# Antibody contacts on the small subunit of exodeoxyribonuclease 7

The surface covered by this antibody Fv consisted of two helical stretches and their connecting loop, with hydrophobic side chains lying among charged ones. It belonged to the target, the bacterial exodeoxyribonuclease 7 small subunit.

Target sequence: MTTETPVEEMSFETAMQELERVVDQLERGDVALDASISLYERGAALKKRCEDELKRAEEKVAAITLDANGQPTGTQPLDAG

Starting design: VH: QVQLVQSGAEVKKPGASVKVSCKAFGYTFTRHAIHWVRQAPGQGLEWVGWIIPMIDTARYAQKFQGRVTMTRDTSISTAYMELSRLRSDDTAVYYCARGAQGYMRVFASWGQGTMVTVSS VL: DIQMTQSPSSVSASVGDRVTIACQASQYISNYLNWYQQRPGKAPQLLIYKASTLHSGVPSRFSGSGSGTDFTLTINSLQPEDFATYYCQQAYSSPVTFGGGTKLEIK

Structure prediction before any mutation:
Amino acid sequence: MTTETPVEEMSFETAMQELERVVDQLERGDVALDASISLYERGAALKKRCEDELKRAEEKVAAITLDANGQPTGTQPLDAG
Amino acid sequence: QVQLVQSGAEVKKPGASVKVSCKAFGYTFTRHAIHWVRQAPGQGLEWVGWIIPMIDTARYAQKFQGRVTMTRDTSISTAYMELSRLRSDDTAVYYCARGAQGYMRVFASWGQGTMVTVSS
Amino acid sequence: DIQMTQSPSSVSASVGDRVTIACQASQYISNYLNWYQQRPGKAPQLLIYKASTLHSGVPSRFSGSGSGTDFTLTINSLQPEDFATYYCQQAYSSPVTFGGGTKLEIK
């Protein structure tokens, strides 16, 4: 029985950690055929989730550096982290 | 019939880059890793790294980190290895190899090799 | 990194002979050891994986044994096509590493 969190519900950090785990399992190499296929597919879904979350974070940073009228603000706290 | 067909020989000057291609036939390209292994003239085999085409994720041997990039185009079942800032000790035959299903570090099929010569 | 040491570096033998090639890992690798044959001017070809499992199409005169750190490839009745270089490779951890090779020559 699997209790895996759906990829679409993962935070960026969780998706990144799980992607690394999947890649490590694939790199070790000793898995059954069906499990190997599932790992490749899960890895692809995780990679897409990470890319989507990064894109959303980039869009959020751009919005924060401009006010509602398109004017630059003096605060950029997200750029530091 | 599993087959990996590589691009032709290259002659490069020090400081240049080379990009070698590896086109896959006869299996589901996205369900196997592609490894790159090189062999200097008269020498043994040296692992360069791998790419997992389905995930678009690559890992490289530390010696090549920062100089090698592995990519793929799944629409034409082709993997690529680009090595930059070439030097004379990069002269070698570069092989691509398919990792076995479920045994990623078992190199079940190999390309014919691509000779890359780096000379001043 | 796991160092792989092959011995001998070369061996001369006649058709019909039995040849044994040794491979030693610098640390424990369980049975994650593969063997490849490379004929002159050709790409390597998989012979044996997981120490002792013959790859599809490999003649039964080839056999592999060992576990842990010490491994052997045996060719029981050499044929003319067996004169090649043989490499062991550990599949236990990254980076993947190969032995230095054993060249098998006609006596």
């Amino acid at each position: 029985m699997t209790t895996e969190t759906p990829v679409e519900e993962m935070s960026f950090e969780t998706a990144m950690q799980e992607l690394e785990r999947v890649v490590d399992q694939l790199e070790r190499g000793d898995v059954a055929l069906d499990a190997s296929i599932s790992l490749y597919e899960r890895g692809a879904a995780l990679k897409k989730r990470c890319e989507d979350e990064l894109k959303r974070a980039e869009e959020k940073v751009a919005a924060i550096t401009l006010d509602a009228n398109g004017q630059p603000t003096g605060t950029q706290p997200l750029d530091a982290g | 019939q599993v087959q990996l067909v590589q691009s032709g020989a290259e002659v490069k000057k020090p400081g240049a880059s080379v990009k070698v291609s590896c086109k896959a036939f006869g299996y589901t390209f996205t369900r196997h890793a592609i490894h790159w292994v090189r062999q200097a003239p008269g020498q043994g085999l040296e692992w360069v790294g791998w790419i997992i085409p389905m995930i678009d994720t690559a890992r490289y041997a530390q010696k090549f980190q920062g100089r090698v990039t592995m990519t793929r185009d799944t629409s034409i079942s082709t993997a690529y290895m680009e090595l930059s800032r070439l030097r004379s000790d990069d002269t070698a035959v570069y092989y691509c190899a398919r990792g076995a299903q479920g045994y990623m570090r078992v190199f079940a099929s190999w390309g014919q090799g691509t000779m890359v010569t780096v000379s001043s | 990194d796991i160092q792989m040491t092959q011995s001998p570096s070369s061996v001369s033998a006649s058709v019909g002979d039995r040849v044994t090639i040794a491979c030693q890992a610098s640390q424990y690798i369980s049975n994650y050891l593969n063997w490849y044959q490379q004929r002159p001017g050709k790409a390597p070809q998989l012979l044996i994986y997981k120490a002792s499992t013959l790859h599809s199409g490999v003649p039964s005169r080839f056999s592999g044994s060992g576990s842990g750190t010490d491994f052997t490839l045996t060719i029981n009745s050499l044929q003319p096509e067996d004169f090649a270089t043989y490499y062991c490779q550990q599949a236990y951890s990254s980076p993947v590493t190969f032995g230095g090779g054993t060249k098998l020559e006609i006596k």

All structures and binding outcomes here were computed, and none was measured in an experiment. Binder residues carry the label VH or VL, while target residues carry neither. Numbering runs sequentially along each chain, without an antibody numbering scheme.

At the start, CDR-H2 lay across both helical stretches, CDR-H1 touched target I37, and CDR-H3 and VL gathered around target E27 and the loop at D30. Each variant made one swap in the baseline, meaning the best design up to that point.

## CDR-H2 on the helices, CDR-H3 at the loop

I'd call I to H at VH position 55 a predicted loss for binding. The isoleucine, in CDR-H2, had rested against target G43 and K47, with a backbone hydrogen bond to K47. The histidine variant could not be placed reliably on the target, so its contacts were unknown, but a polar ring may have suited this spot less well than a hydrocarbon.

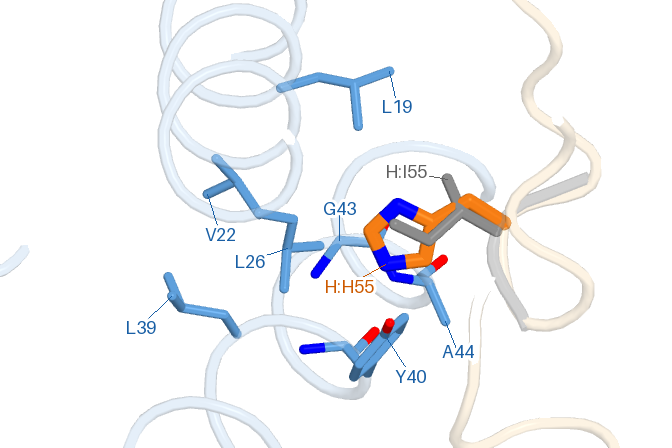
The swap of I (gray) to H (orange) at VH position 55, overlaid on the baseline pose, with target residues including L19, L26, Y40 and G43 in blue. The close-ups each come from a single predicted structure, whose polar contacts are dashed; the discussion ignores those that don't recur across predictions.

With G to E at VH position 102, one would have expected weaker binding than the baseline's. This CDR-H3 glycine had formed backbone-to-backbone hydrogen bonds with target D30 and V31. No dependable pose emerged for glutamate, which plausibly crowded that close approach while bringing negative charge to an acidic region.

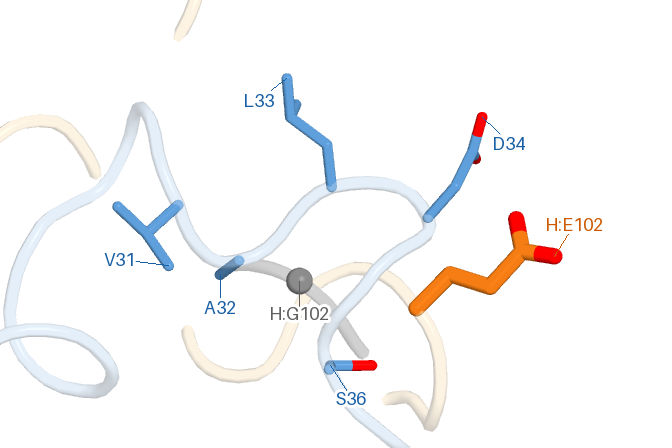
G to E at VH position 102, beside target V31, L33, D34 and S36.

The likely effect of R to D at VH position 105 was weaker binding, according to the prediction. The CDR-H3 arginine had lain against target E27 and hydrogen-bonded to its backbone. The variant's placement was uncertain, though a short, negative aspartate would presumably have lost that reach and repelled the glutamate.

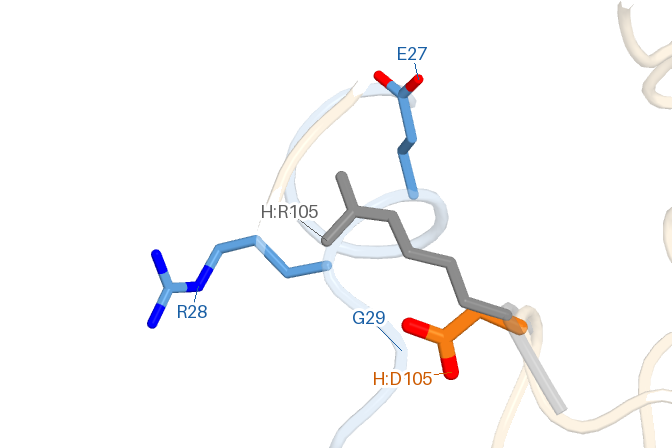
R to D at VH position 105, overlaid on the baseline pose near target E27, R28 and G29.

Against the target, G to A at VH position 102 made for a worse predicted binder. The modelled complex was too uncertain to show whether glycine's hydrogen bonds to target D30 and V31 survived. Since alanine adds only an uncharged methyl group, the result suggested a need for glycine's small size or backbone freedom.

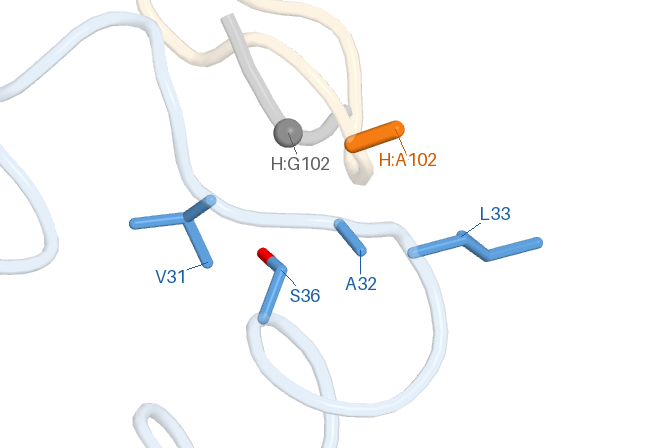
G to A at VH position 102, with target V31, A32, L33 and S36.

The computed affinity after R to W at VH position 59 trailed that of the baseline. From CDR-H2, the arginine had touched target V23 and formed salt bridges with D24 and E27. Tryptophan gave no trustworthy pose, and its neutral ring could not have replaced those charge pairs. The starting design remained the baseline.

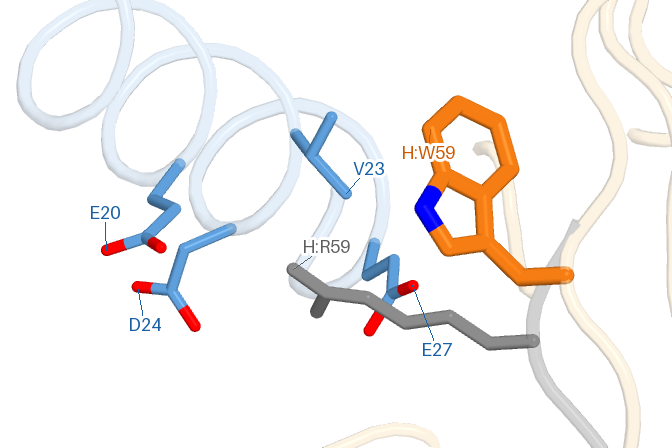
R to W at VH position 59, facing target E20, V23, D24 and E27.

## Around target D30

I'd call Y to K at VH position 103 a predicted win for binding. The CDR-H3 tyrosine had leaned on target D30, whereas the lysine made no consistent contact with the target. The contacts therefore did not explain the gain, although longer-range attraction to this acidic region was one possibility. VH K103 was carried forward.

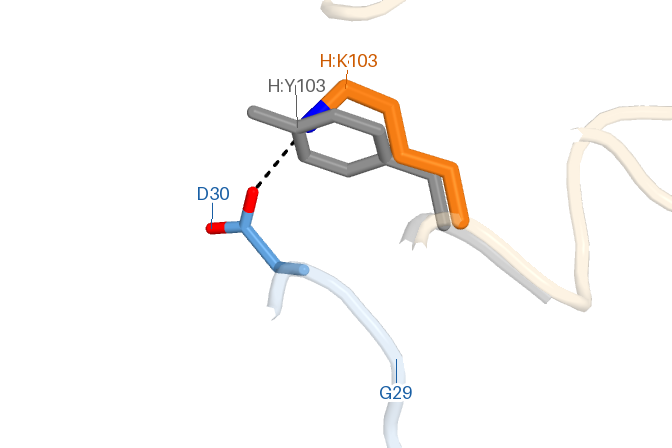
Y to K at VH position 103, near target G29 and D30.

The variant with K to H at VL position 50 was expected to bind more weakly than this new baseline. The CDR-L2 lysine had made a salt bridge with target D30. Histidine is shorter and mostly uncharged at neutral pH, so it probably could not sustain that pairing, though no reliable structure was obtained to check this.

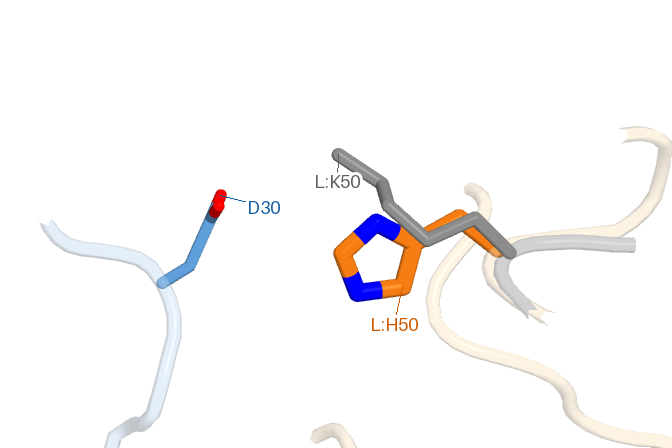
K to H at VL position 50, next to target D30.

The predicted effect of G to L at VH position 102 was much weaker binding. In this baseline the glycine only grazed target G29, D30, V31 and S36, and with leucine the pose became uncertain. Light contact apparently did not mean that there was room for a branched side chain.

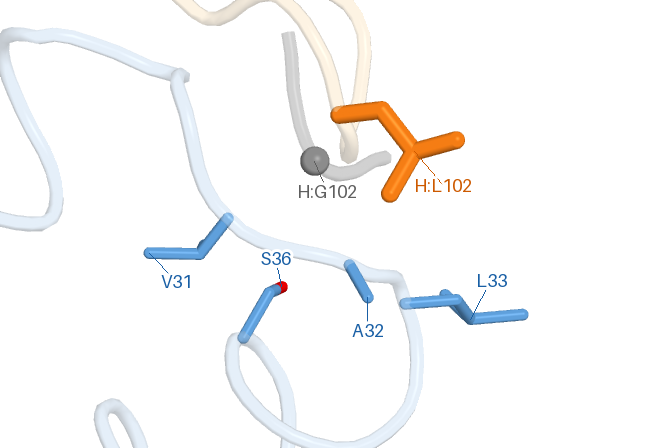
G to L at VH position 102, alongside target V31, A32, L33 and S36.

## The hydrophobic face and the neighbouring loop

Against the target, I to F at VH position 55 made for a better predicted binder. Phenylalanine kept isoleucine's contacts with target G43 and K47, including the backbone hydrogen bond, and also reached L19, V23, L26, Y40 and A44. Elsewhere, VH A33 gained a backbone hydrogen bond to target Y40, and VH T57 a hydrogen bond to target K47.

The larger ring seemed to fill a hydrophobic hollow between the helices, where the small target residues G43 and A44 would leave space. VH F55 joined VH K103 in the baseline.

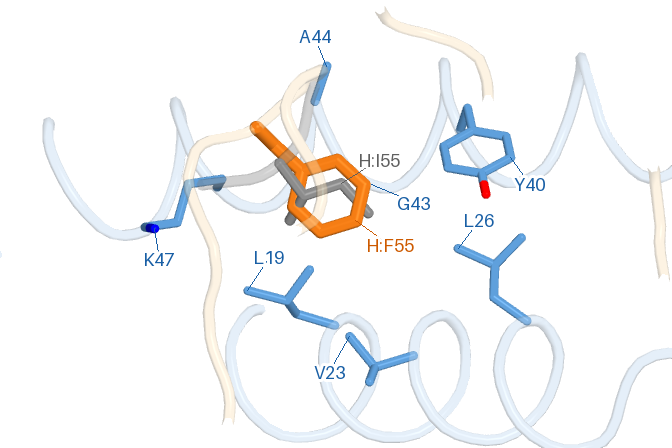
I to F at VH position 55, among target L19, V23, L26, Y40, G43, A44 and K47.

The modelled affinity after F to Y at VH position 55 fell far short of the baseline's. Phenylalanine had spanned both helices, but the tyrosine variant found no convincing placement. The two differ only by a hydroxyl group, which is costly to bury without a hydrogen-bond partner. Together with the histidine result, this suggested that the site needed a nonpolar side chain, and that a ring alone was not enough.

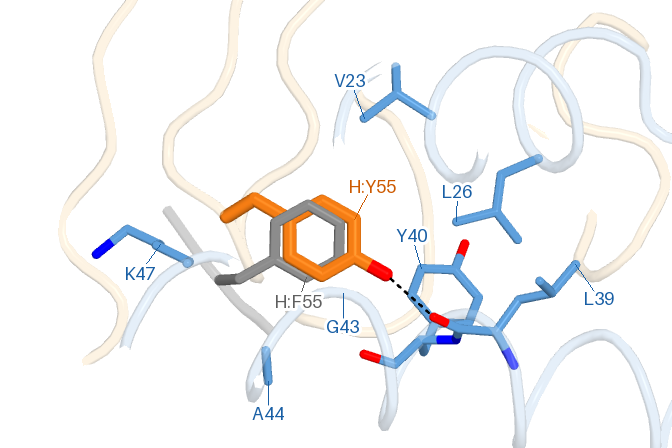
F to Y at VH position 55, with target residues including V23, L26, L39 and Y40.

I'd count A to V at VH position 33 as a loss for predicted binding. This CDR-H1 alanine had made a backbone hydrogen bond with target Y40, whereas valine merely brushed that residue. Branching so close to the backbone may have kept the tyrosine from its partner.

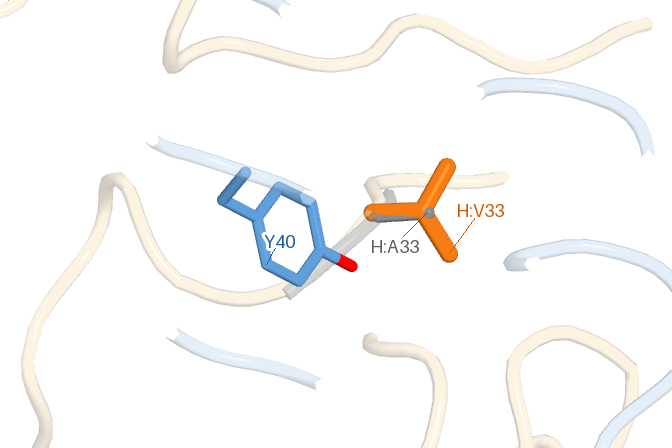
A to V at VH position 33, beside target Y40.

With G to M at VH position 102, one would have expected far weaker binding than the baseline's. Glycine had again been bonded to the backbone of target D30 and V31, while methionine left the complex poorly defined. Even a flexible side chain thus fared badly, as had glutamate, alanine and leucine, consistent with a backbone approach too close for any of them.

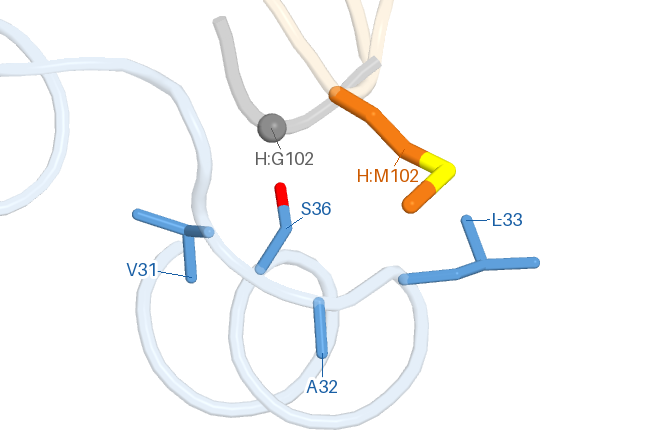
G to M at VH position 102, near target V31, A32, L33 and S36.

## Along target I37, Y40 and E41

The likely effect of R to Y at VH position 31 was stronger binding, as modelled. The CDR-H1 arginine had packed only against target I37. Tyrosine covered I37, Y40 and E41 and hydrogen-bonded to E41, while VH M54 picked up a contact with E41 that it had also made in the starting design.

A ring tipped with a hydroxyl plausibly suited this partly hydrophobic, partly charged patch, because the hydroxyl had a carboxylate within reach. VH Y31 entered the baseline.

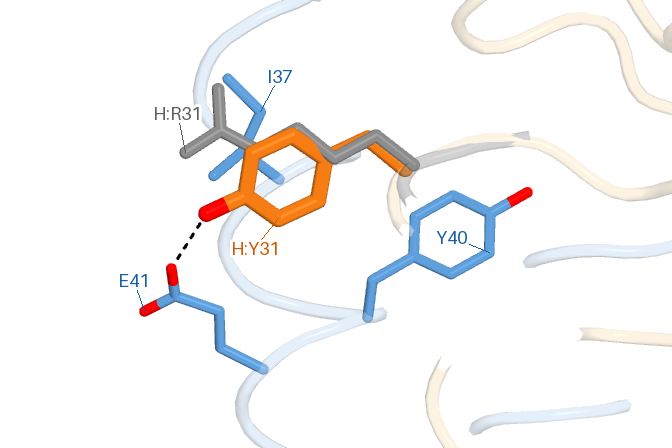
R to Y at VH position 31, facing target I37, Y40 and E41.

Swapping H to A at VH position 32 made for an essentially unchanged binder in the prediction. Both residues only skimmed target Y40, which suggested that this CDR-H1 side chain contributed little. VH Q101 lost its hydrogen bond to target S36 without an evident net cost. The baseline kept its histidine.

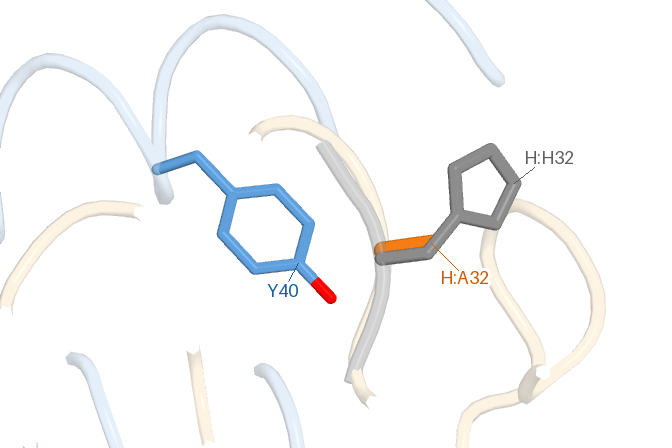
H to A at VH position 32, next to target Y40.

The predicted affinity with M to L at VH position 54 trailed the baseline's. The CDR-H2 methionine had lain across target Y40, E41 and A44, and leucine retained only Y40 and A44. VH F55 also lost contact with target L26, and VL Y32 lost its hydrogen bond to target D30, although VH G102 gained a backbone hydrogen bond to target S36. The shorter, branched side chain may have shifted the seating of the whole Fv, and the swap was not kept.

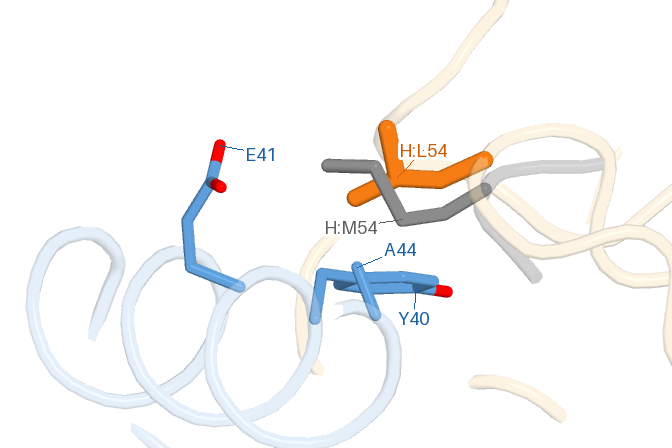
M to L at VH position 54, with target Y40, E41 and A44.

I'd call Y to T at VH position 31 a heavy loss for predicted binding. Threonine still touched target Y40 but gave up tyrosine's packing against I37 and E41, along with the hydrogen bond. New contacts from VH R59 to target V23 and from VH Q101 to target S36 did not compensate. Threonine also has a hydroxyl, but was probably too short to span the patch.

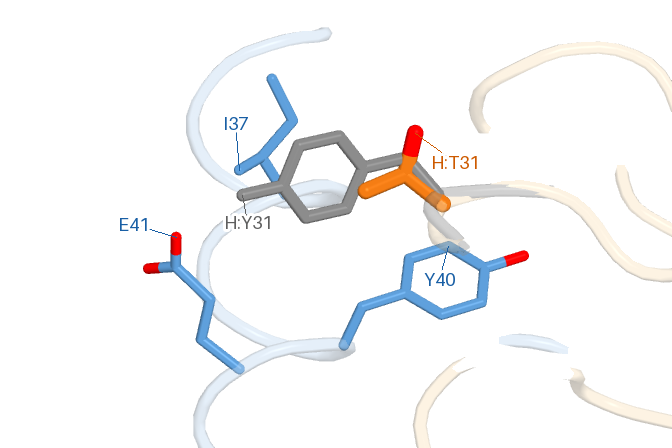
Y to T at VH position 31, alongside target I37, Y40 and E41.

## The interface as a whole

The best design combined three VH swaps: Y to K at position 103, I to F at position 55 and R to Y at position 31. It was predicted to bind far better than the start, with a confidently modelled interface.

Final design: VH: QVQLVQSGAEVKKPGASVKVSCKAFGYTFTYHAIHWVRQAPGQGLEWVGWIIPMFDTARYAQKFQGRVTMTRDTSISTAYMELSRLRSDDTAVYYCARGAQGKMRVFASWGQGTMVTVSS VL: DIQMTQSPSSVSASVGDRVTIACQASQYISNYLNWYQQRPGKAPQLLIYKASTLHSGVPSRFSGSGSGTDFTLTINSLQPEDFATYYCQQAYSSPVTFGGGTKLEIK

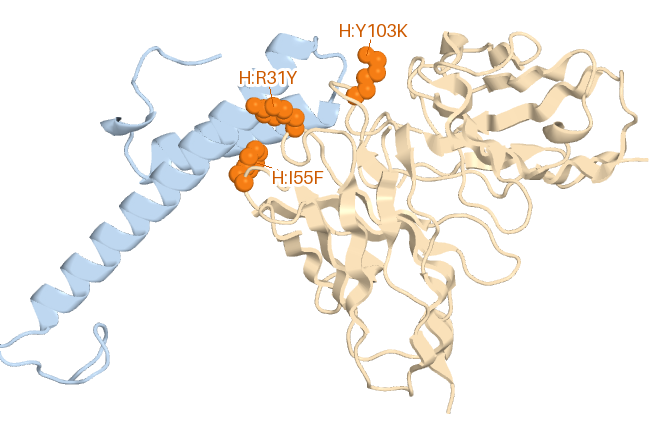
The whole final complex, with the target in pale blue, the binder in pale orange and the side chains that differ from the start as orange spheres.

On the helices, the predictions favored a large nonpolar ring at VH 55, a tyrosine reaching target E41 from VH 31, methionine over leucine at VH 54 and a small alanine at VH 33. At the loop, they favored glycine at VH 102, with its backbone paired to target D30 and V31.

Around the acidic target residues D24, E27 and D30, they favored positive side chains: arginine at VH 105 and lysine at VL 50, both in salt bridges in the final complex. Lysine at VH 103 and arginine at VH 59 were also preferred, though neither was among the final contacts.

The predictions argued most strongly against bulk at VH 102, a hydroxyl on the VH 55 ring and a short side chain at VH 31, and they also disfavored giving up the positive charges facing those acidic residues.